The target was translationally-controlled tumor protein.

Target sequence: MIIYRDLISHDEMFSDIYKIREIAGGLCLEVEGKMVSRTEGNIDDSLIGGNASAEGPEGEGTESTVITGVDIVMNHHLQETSFTKEAYKKYIKDYMKSIKGKLEEQRPERVKPFMTGAAEQIKHILANFKNYQFYIGENMNPDGMVALLDYREDGVTPFMIFFKDGLEMEKC

Starting binder sequence: SEEIEEALEEAYQDFLEAARRRGYLRDNGELERILRRAYERFLRAFRSLGLPDNPSFRRFMLEQIAFLLRRVLRKFLRARRRRQ

Predicted complex (target, then binder):
């Protein structure tokens, strides 16, 4: 299994269990997810207590412990964040500089393609800004990658977009 | 579930009514046809999920229909503005 980690924060962002394709001339990875429903975190107390048969309160009118969401987000504990367009412009300028620095040290042949491609991709992002939800890694590192969540035209099928040059692969 | 579909239909009709009140549906029915096609595609995708009816799923789907319809409206208005 391959884990894709944020090059800056080292947070796990996704794995190879999803349908992944290259977009924007290889600048980005598009990762397709699906909607899922899962039991929320009270499972940990149940498992630790070892008393699955001990019924607590009567279940009449009980709210559901089931959470529906995007599998990529839930599996990798990605955290939703928000941006104004102005805040995103400031963030992405600093982020591009950080990735450029990494590439200069490790993969200098990628610097020019990354900087050129990223500038064009950022224009596209800003033109479609209201279509995206924004996610960061589990540890909420402000310098790390901000992944984009969008939906196919059916409004239900989710996909996420990541800068390929901002990821490191870990074989497990 | 039939109850989620009824809620989705109500949300769709409420959106159409709000758009009509604001004068958006006057363009020979073009926007209304686009919204209906988007809604029909959404319903097909919703039905194919096969997820159990629960409060979280209902809330998510209601958020998604609102998001979809607003996205479609924004795209239409942007395209109309460019033609002017």
């Amino acid at each position: 299994m391959i884990i894709y980690r944020d090059l800056i924060s080292h947070d796990e962002m996704f794995s190879d269990i999803y349908k992944i394709r290259e977009i924007a001339g290889g600048l980005c990875l598009e990762v397709e997810g699906k909607m899922v429903s899962r039991t929320e975190g009270n499972i940990d107390d149940s498992l630790i207590g070892g008393n699955a048969s001990a019924e607590g309160p009567e279940g009449e009118g009980t709210e559901s412990t089931v959470i529906t969401g995007v599998d990529i987000v839930m599996n990798h504990h990605l955290q939703e964040t928000s941006f104004t367009k102005e805040a995103y412009k400031k963030y992405i300028k600093d982020y591009m500089k950080s990735i450029k620095g990494k590439l200069e040290e490790q993969r200098p042949e990628r610097v020019k393609p990354f900087m050129t491609g990223a500038a064009e991709q950022i224009k596209h992002i800003l033109a479609n800004f209201k279509n995206y939800q924004f996610y960061i890694g589990e540890n909420m590192n402000p310098d790390g990658m901000v992944a984009l969540l969008d939906y196919r035209e059916d409004g239900v099928t989710p996909f996420m977009i990541f800068f390929k040059d901002g990821l490191e692969m870990e074989k497990c | 579930s039939e109850e989620i579909e009824e809620a989705l239909e109500e949300a769709y009709q409420d959106f159409l009514e709000a758009a009509r009140r604001r004068g958006y549906l006057r363009d020979n029915g073009e926007l209304e046809r686009i919204l209906r096609r988007a809604y029909e595609r959404f319903l097909r995708a919703f039905r194919s999920l096969g997820l159990p009816d629960n409060p979280s799923f209902r809330r998510f789907m209601l958020e998604q229909i609102a998001f979809l319809l607003r996205r479609v409206l924004r795209k239409f208005l942007r395209a109309r503005r460019r033609r002017q």

All structures and outcomes came from comparing computed predictions, not from measurements.

## Candidate 1: Pro55Met, Phe57Ile, Arg78Lys

In the starting binder, the first baseline, these positions lay in helix 3. Phe57 packed against target Thr68 and hydrogen-bonded to it through its backbone, Arg78 grazed target Ala127 and Asn128, and Pro55 had no stable contact. With all three mutated, predicted binding fell sharply. Ile57 touched target Ser37 and Thr68 but lacked the backbone bond, while binder Ser56 lost target Ile67 and gained a hydrogen bond to Thr68. No single mutation could be blamed.

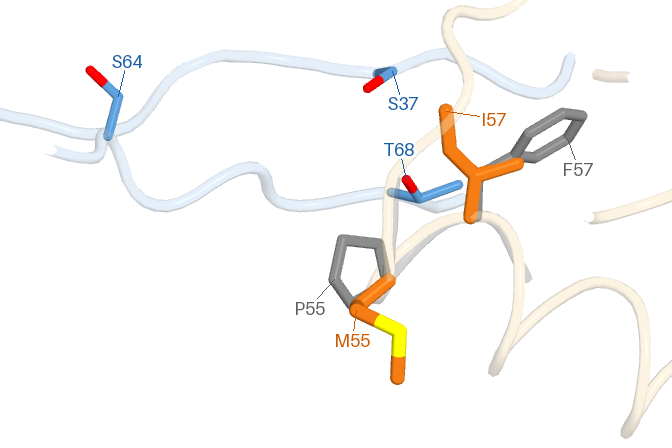
Phe57Ile and Pro55Met, with old side chains gray, new ones orange, and target Ser37, Ser64 and Thr68 blue. Here and below, any dashes link polar atoms that lie close in one sampled model; a bond that most other predictions lack is treated as absent in the text.

## Candidate 2: Arg71Leu

Binder Arg71, in helix 3, formed a salt bridge with target Asp150, hydrogen-bonded to the Tyr151 backbone and leaned on Asn131. In the Arg71Leu variant, the binder's predicted hold was far weaker. The complex could not be modelled reliably, but leucine's lack of charge and side-chain hydrogen-bond donors was a plausible cause.

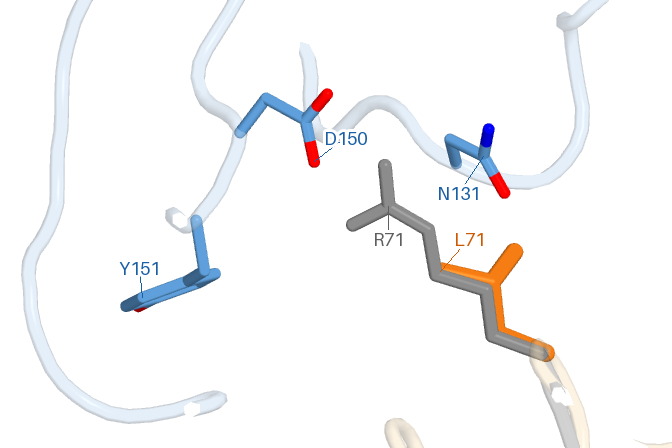
Arg71Leu, overlaid on the earlier pose, with target Asn131, Asp150 and Tyr151.

## Candidate 3: Leu49Trp, Pro55Tyr, Arg71Ala

Binder Leu49, in helix 2, rested on target Met35 and Val156, Pro55 had no regular partner, and Arg71 paired with target Asp150. For this variant, expected binding was far weaker than the baseline's. No dependable placement emerged. Losing the charge or crowding the hydrophobic patch with tryptophan might each have contributed.

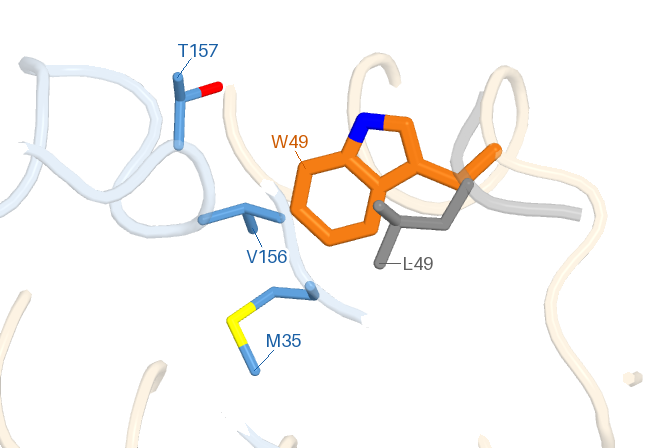
Leu49Trp, overlaid on the earlier pose, with target Met35, Val156 and Thr157.

## Candidate 4: Phe57His

Binder Phe57, which lay against target Thr68, became a smaller, more polar histidine. According to the model, this likely diminished binding greatly. His57 kept both the packing and the backbone hydrogen bond, so the contacts did not explain the loss.

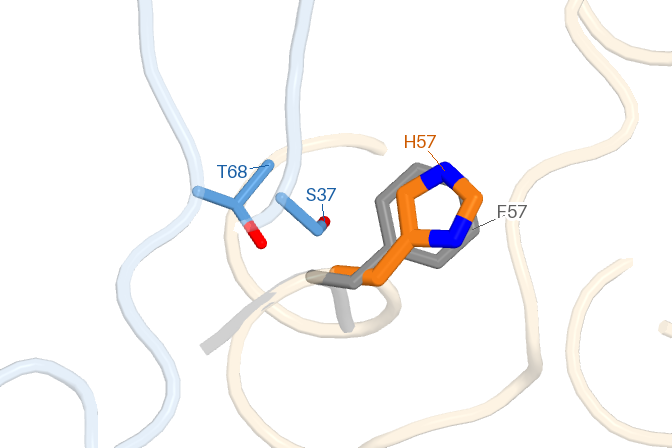
Phe57His with target Ser37 and Thr68.

## Candidate 5: Arg74Leu

Binder Arg74, in helix 3, lay against target Lys130 and hydrogen-bonded to Asn131. With Arg74Leu, predicted binding dropped steeply. The binder's position became uncertain, perhaps because leucine offered neither arginine's reach nor its side-chain hydrogen bonding.

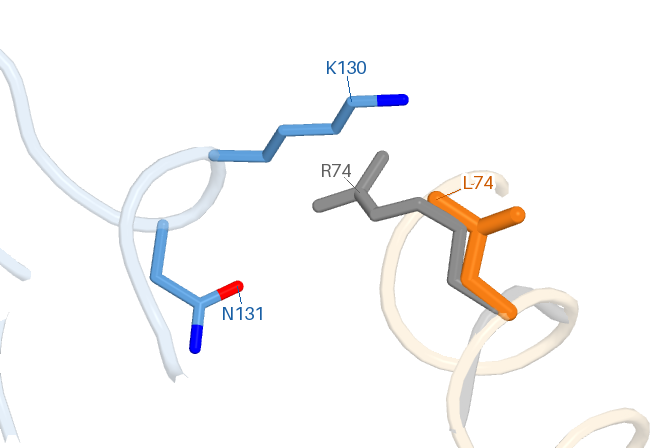
Arg74Leu, overlaid on the earlier pose, with target Lys130 and Asn131.

## Candidate 6: Arg71Tyr

Tyrosine replaced binder Arg71, the partner of target Asn131, Asp150 and Tyr151. This variant's modelled hold on the target was much weaker. No trustworthy arrangement was found. Tyrosine can donate a hydrogen bond, but its rigid, neutral ring probably could not stand in for a flexible cation.

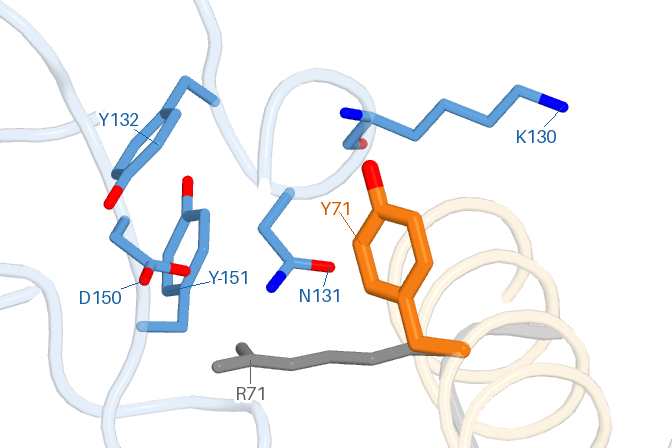
Arg71Tyr, overlaid on the earlier pose, with target Lys130, Asn131, Tyr132, Asp150 and Tyr151.

## Candidate 7: Arg71Lys

Binder Arg71, salt-bridged to target Asp150, became lysine. Binding was expected to be stronger than the baseline's, and the mutation was carried forward. Lys71 preserved the salt bridge, the packing against target Asn131 and the bond to the Tyr151 backbone. This suggested that positive charge mattered, though the unchanged contacts left lysine's advantage unexplained.

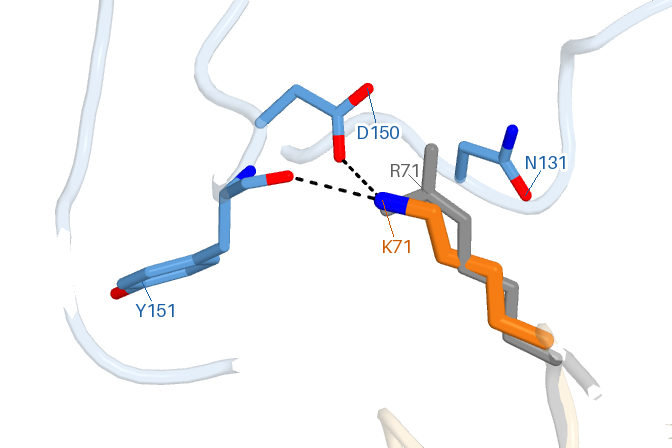
Arg71Lys with target Asn131, Asp150 and Tyr151.

## Candidate 8: Phe42Ile

Binder Phe42, in helix 2, covered target Gly155 and Val156. The model indicated that Phe42Ile likely weakened binding severely. It gave no reliable geometry. Glycine leaves the backbone accessible, and a broad ring may have covered that surface better than a shorter, branched side chain could.

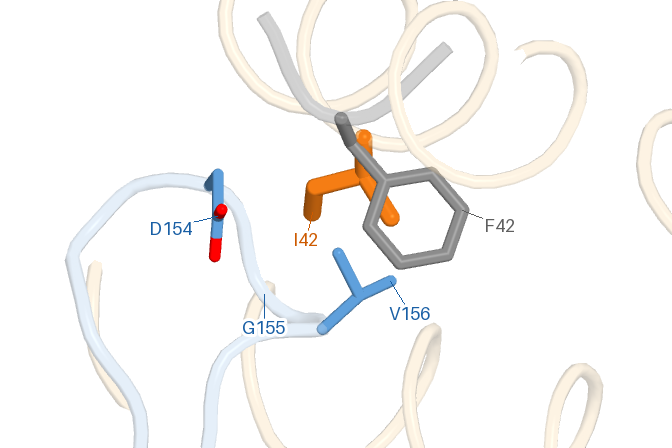
Phe42Ile with target Asp154, Gly155 and Val156.

## Candidate 9: Lys71Gln

Glutamine replaced binder Lys71, which contacted target Asn131, Asp150 and Tyr151. Predicted binding went down by a wide margin. The binder could not be placed with confidence. Because glutamine is polar but neutral, this supported the inference that hydrogen bonding alone was insufficient opposite target Asp150.

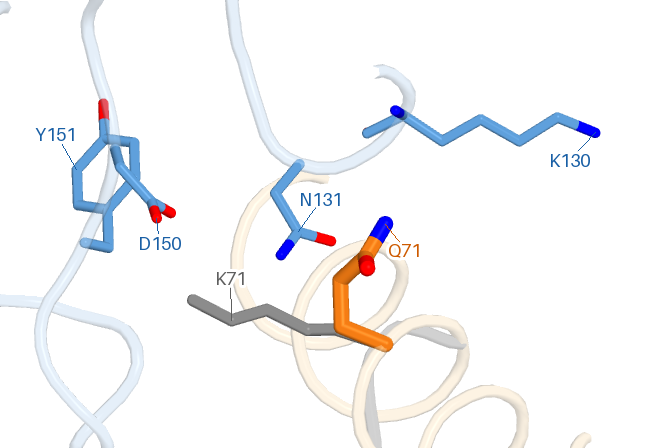
Lys71Gln, overlaid on the earlier pose, with target Lys130, Asn131, Asp150 and Tyr151.

## Candidate 10: Phe57Tyr

This mutation added a hydroxyl to binder Phe57, beside target Thr68. In the variant, the computed hold was far weaker. Its contacts could not be established. Since histidine had also fared poorly, polar rings may have been hard to accommodate in these surroundings.

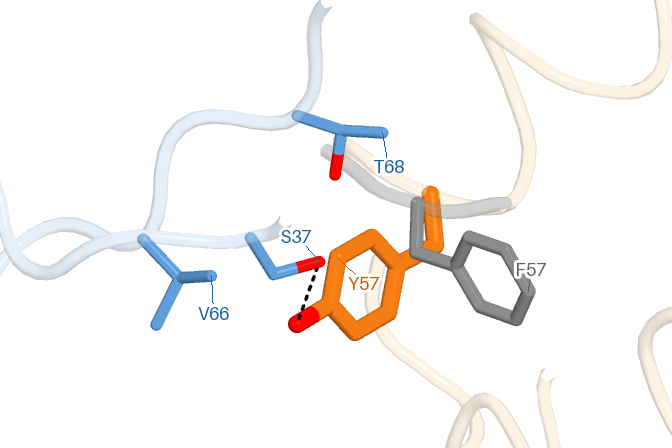
Phe57Tyr with target Ser37, Val66 and Thr68.

## Candidate 11: Gln64Arg

Binder Gln64, in helix 3, packed against target Tyr151 and hydrogen-bonded to the Gly155 backbone. For Gln64Arg, expected binding exceeded the baseline's, so it joined Arg71Lys in a new baseline. Arg64 kept the same contacts. Its charge may have suited this acidic stretch of the target, which included Asp150, Glu153 and Asp154, although no new salt bridge appeared.

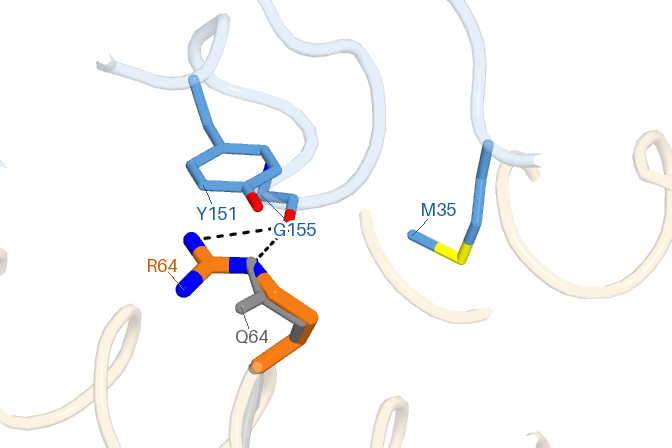
Gln64Arg with target Met35, Tyr151 and Gly155.

## Candidate 12: Ser56Ala, Phe57Ser, Phe60Ala

Three side chains in binder helix 3 became smaller. Ser56 had touched target Ile67 and bonded to the Thr68 backbone, Phe57 had rested on target Thr68, and Phe60 had met target Met35, Thr68 and Gly69. By the model's account, the combination likely enhanced binding, and all three mutations entered the baseline.

Ala56 packed against target Val66 and Ile67, and Ala60 retained only Thr68. Ser57 kept the packing and backbone bond to target Thr68 and added a side-chain hydrogen bond to it. Nearby, binder Leu49 reached target Lys34, binder Pro52 touched target Ser37, and binder Asn54 hydrogen-bonded to that serine. Removing bulk may have let the binder's loop settle closer, but no mutation could be credited alone.

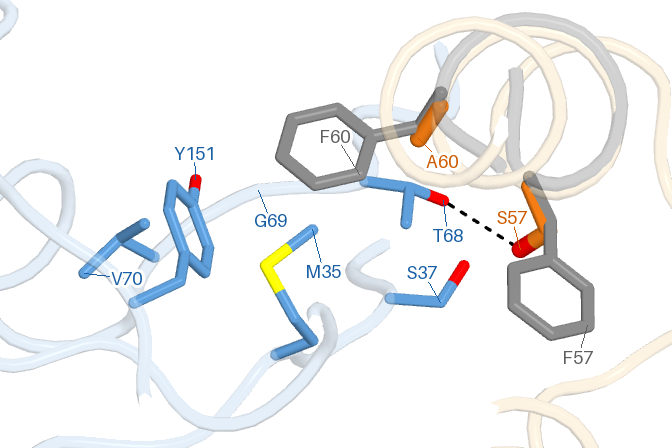
Phe60Ala and Phe57Ser with target Met35, Ser37, Thr68, Gly69, Val70 and Tyr151.

## Candidate 13: Phe46Trp

Binder Phe46, in helix 2, only brushed target Val156. With Phe46Trp, predicted binding stayed about level, and the baseline was retained. Trp46 made the same glancing contact, so the larger ring probably added little to the interface.

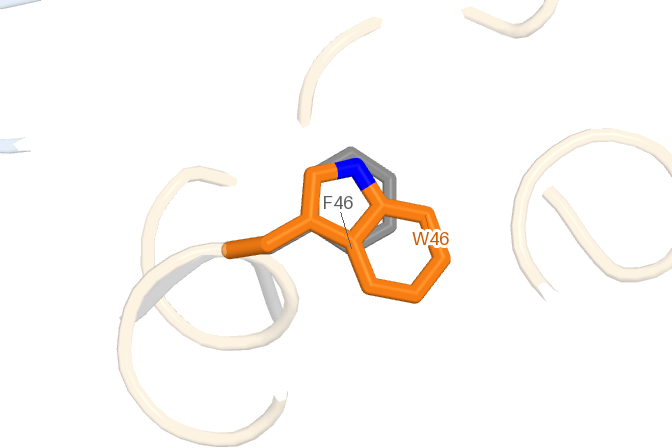
Phe46Trp, with no target residue close enough to draw.

## Candidate 14: Asn54Thr, Glu63Arg, Lys75Glu

Asn54, in the binder's loop, hydrogen-bonded to target Ser37, while binder Glu63 and Lys75, in helix 3, had no lasting target contacts. The variant's predicted hold was weaker. Thr54 traded the hydrogen bond for packing against target Val66, which binder Ala56 no longer touched. Binder Arg63 and Glu75 found no partners, and Lys71 lost its salge bridge to target Asp150. Either lost polar contact might have mattered, but the mutations' effects could not be separated.

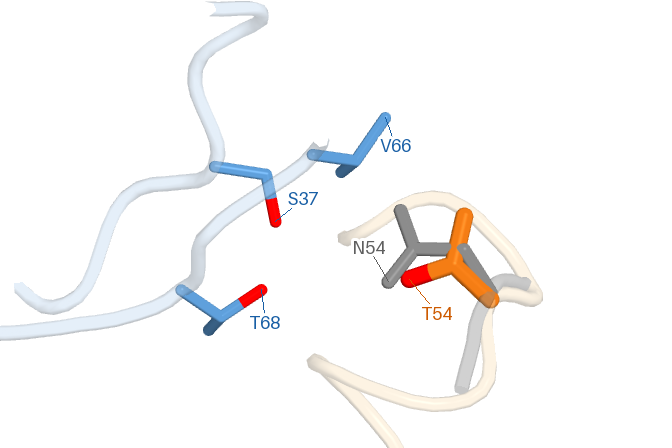
Asn54Thr with target Ser37, Val66 and Thr68.

## Candidate 15: Ala56Pro

Binder Ala56 sat near the start of helix 3, against target Val66 and Ile67. For Ala56Pro, expected binding was far below the baseline's. Pro56 merely skimmed target Ser37 and Thr68. Binder Pro55 gained a backbone bond to target Ser37, but binder Pro52 and Asn54 lost that residue, and Leu49 lost target Lys34. Consecutive prolines probably constrained the backbone and shifted the loop.

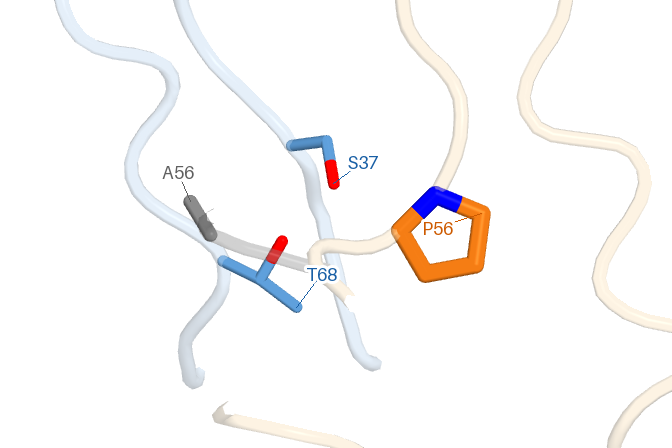
Ala56Pro, with the old binder overlaid on the new pose, beside target Ser37 and Thr68.

## Candidate 16: Leu16Met

Binder Leu16, in helix 1, had no persistent target contact. The model suggested that Leu16Met likely had little effect on binding, and it was not kept. Met16 was likewise unengaged, consistent with a conservative change away from the interface.

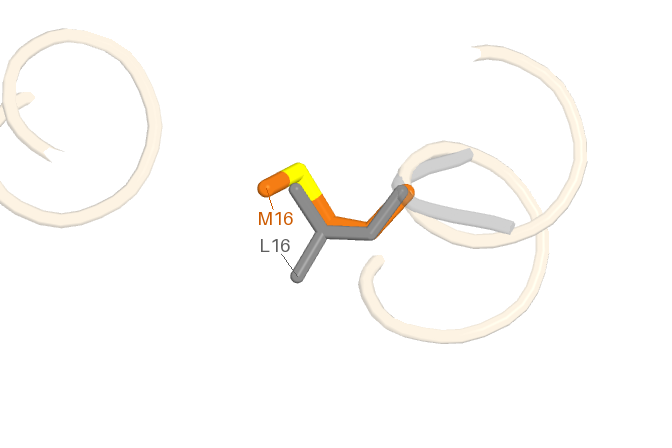
Leu16Met, with no target residue close enough to draw.

## Candidate 17: Ala11Val, Ala66Arg, Phe67His

Binder Phe67, in helix 3, leaned on target Asn131, whereas binder Ala66 beside it and Ala11 in helix 1 had no stable contacts. With these mutations, predicted binding hardly moved, and the baseline stood. His67 kept the packing and hydrogen-bonded to the target's Asn131 backbone, while Val11 and Arg66 remained unengaged. Binder Lys71 regained a bond to the target's Tyr151 backbone that the baseline had by then lost. The cost of stripping water from polar groups may have offset the added bonds.

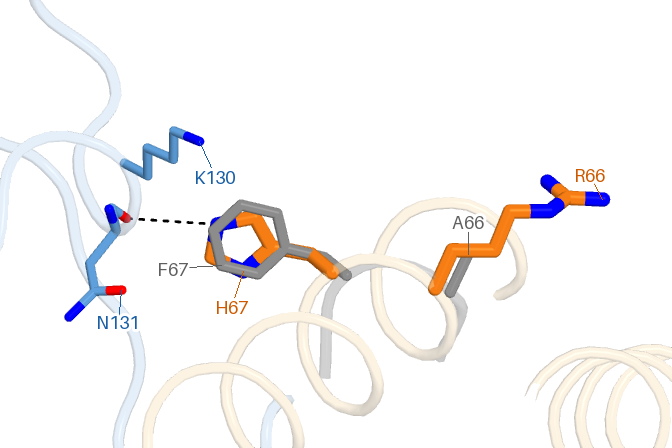
Phe67His and Ala66Arg with target Lys130 and Asn131.

## The resulting design

Candidate 12 was the best overall, with predicted binding far stronger than the starting binder's and a confidently modelled interface. It carried Ser56Ala, Phe57Ser, Phe60Ala, Gln64Arg and Arg71Lys.

Final binder sequence: SEEIEEALEEAYQDFLEAARRRGYLRDNGELERILRRAYERFLRAFRSLGLPDNPASRRAMLERIAFLLRKVLRKFLRARRRRQ

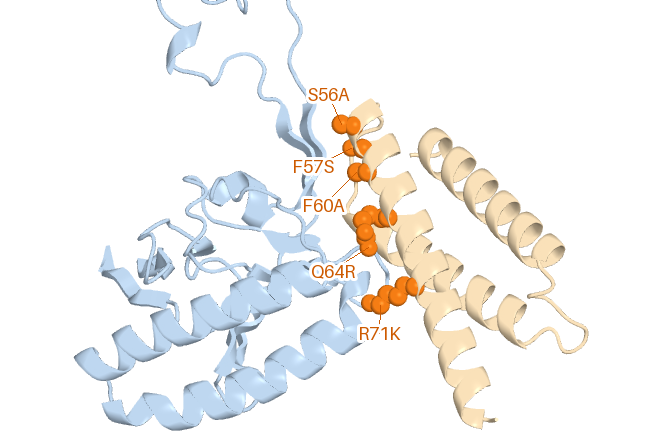
The whole final complex, with the target pale blue, the binder pale orange and side chains that differ from the start as orange spheres.

## What the target wanted from a binder

Along binder helix 3, the predictions favored long, positively charged side chains: lysine at 71 opposite target Asp150, arginine at 64 against target Tyr151 and Gly155, and arginine at 74 beside target Lys130 and Asn131. Near the start of that helix they favored small residues as a set, with Ala56, Ser57 and Ala60 fitting against target Val66 to Thr68 and binder Asn54 bonding to target Ser37.

In helix 2, they favored phenylalanine over isoleucine at 42, covering target Gly155 and Val156. Binder Ala45 and Leu49 added nonpolar packing around target Val156, and binder Arg41 paired with target Glu153, though none of these three was tested alone.

The predictions argued against a neutral residue at binder position 71, leucine at 74, proline at 56, and histidine or tyrosine in place of Phe57. Mutations at the fringe or away from the interface, as at 46 and 16, offered no clear predicted gain.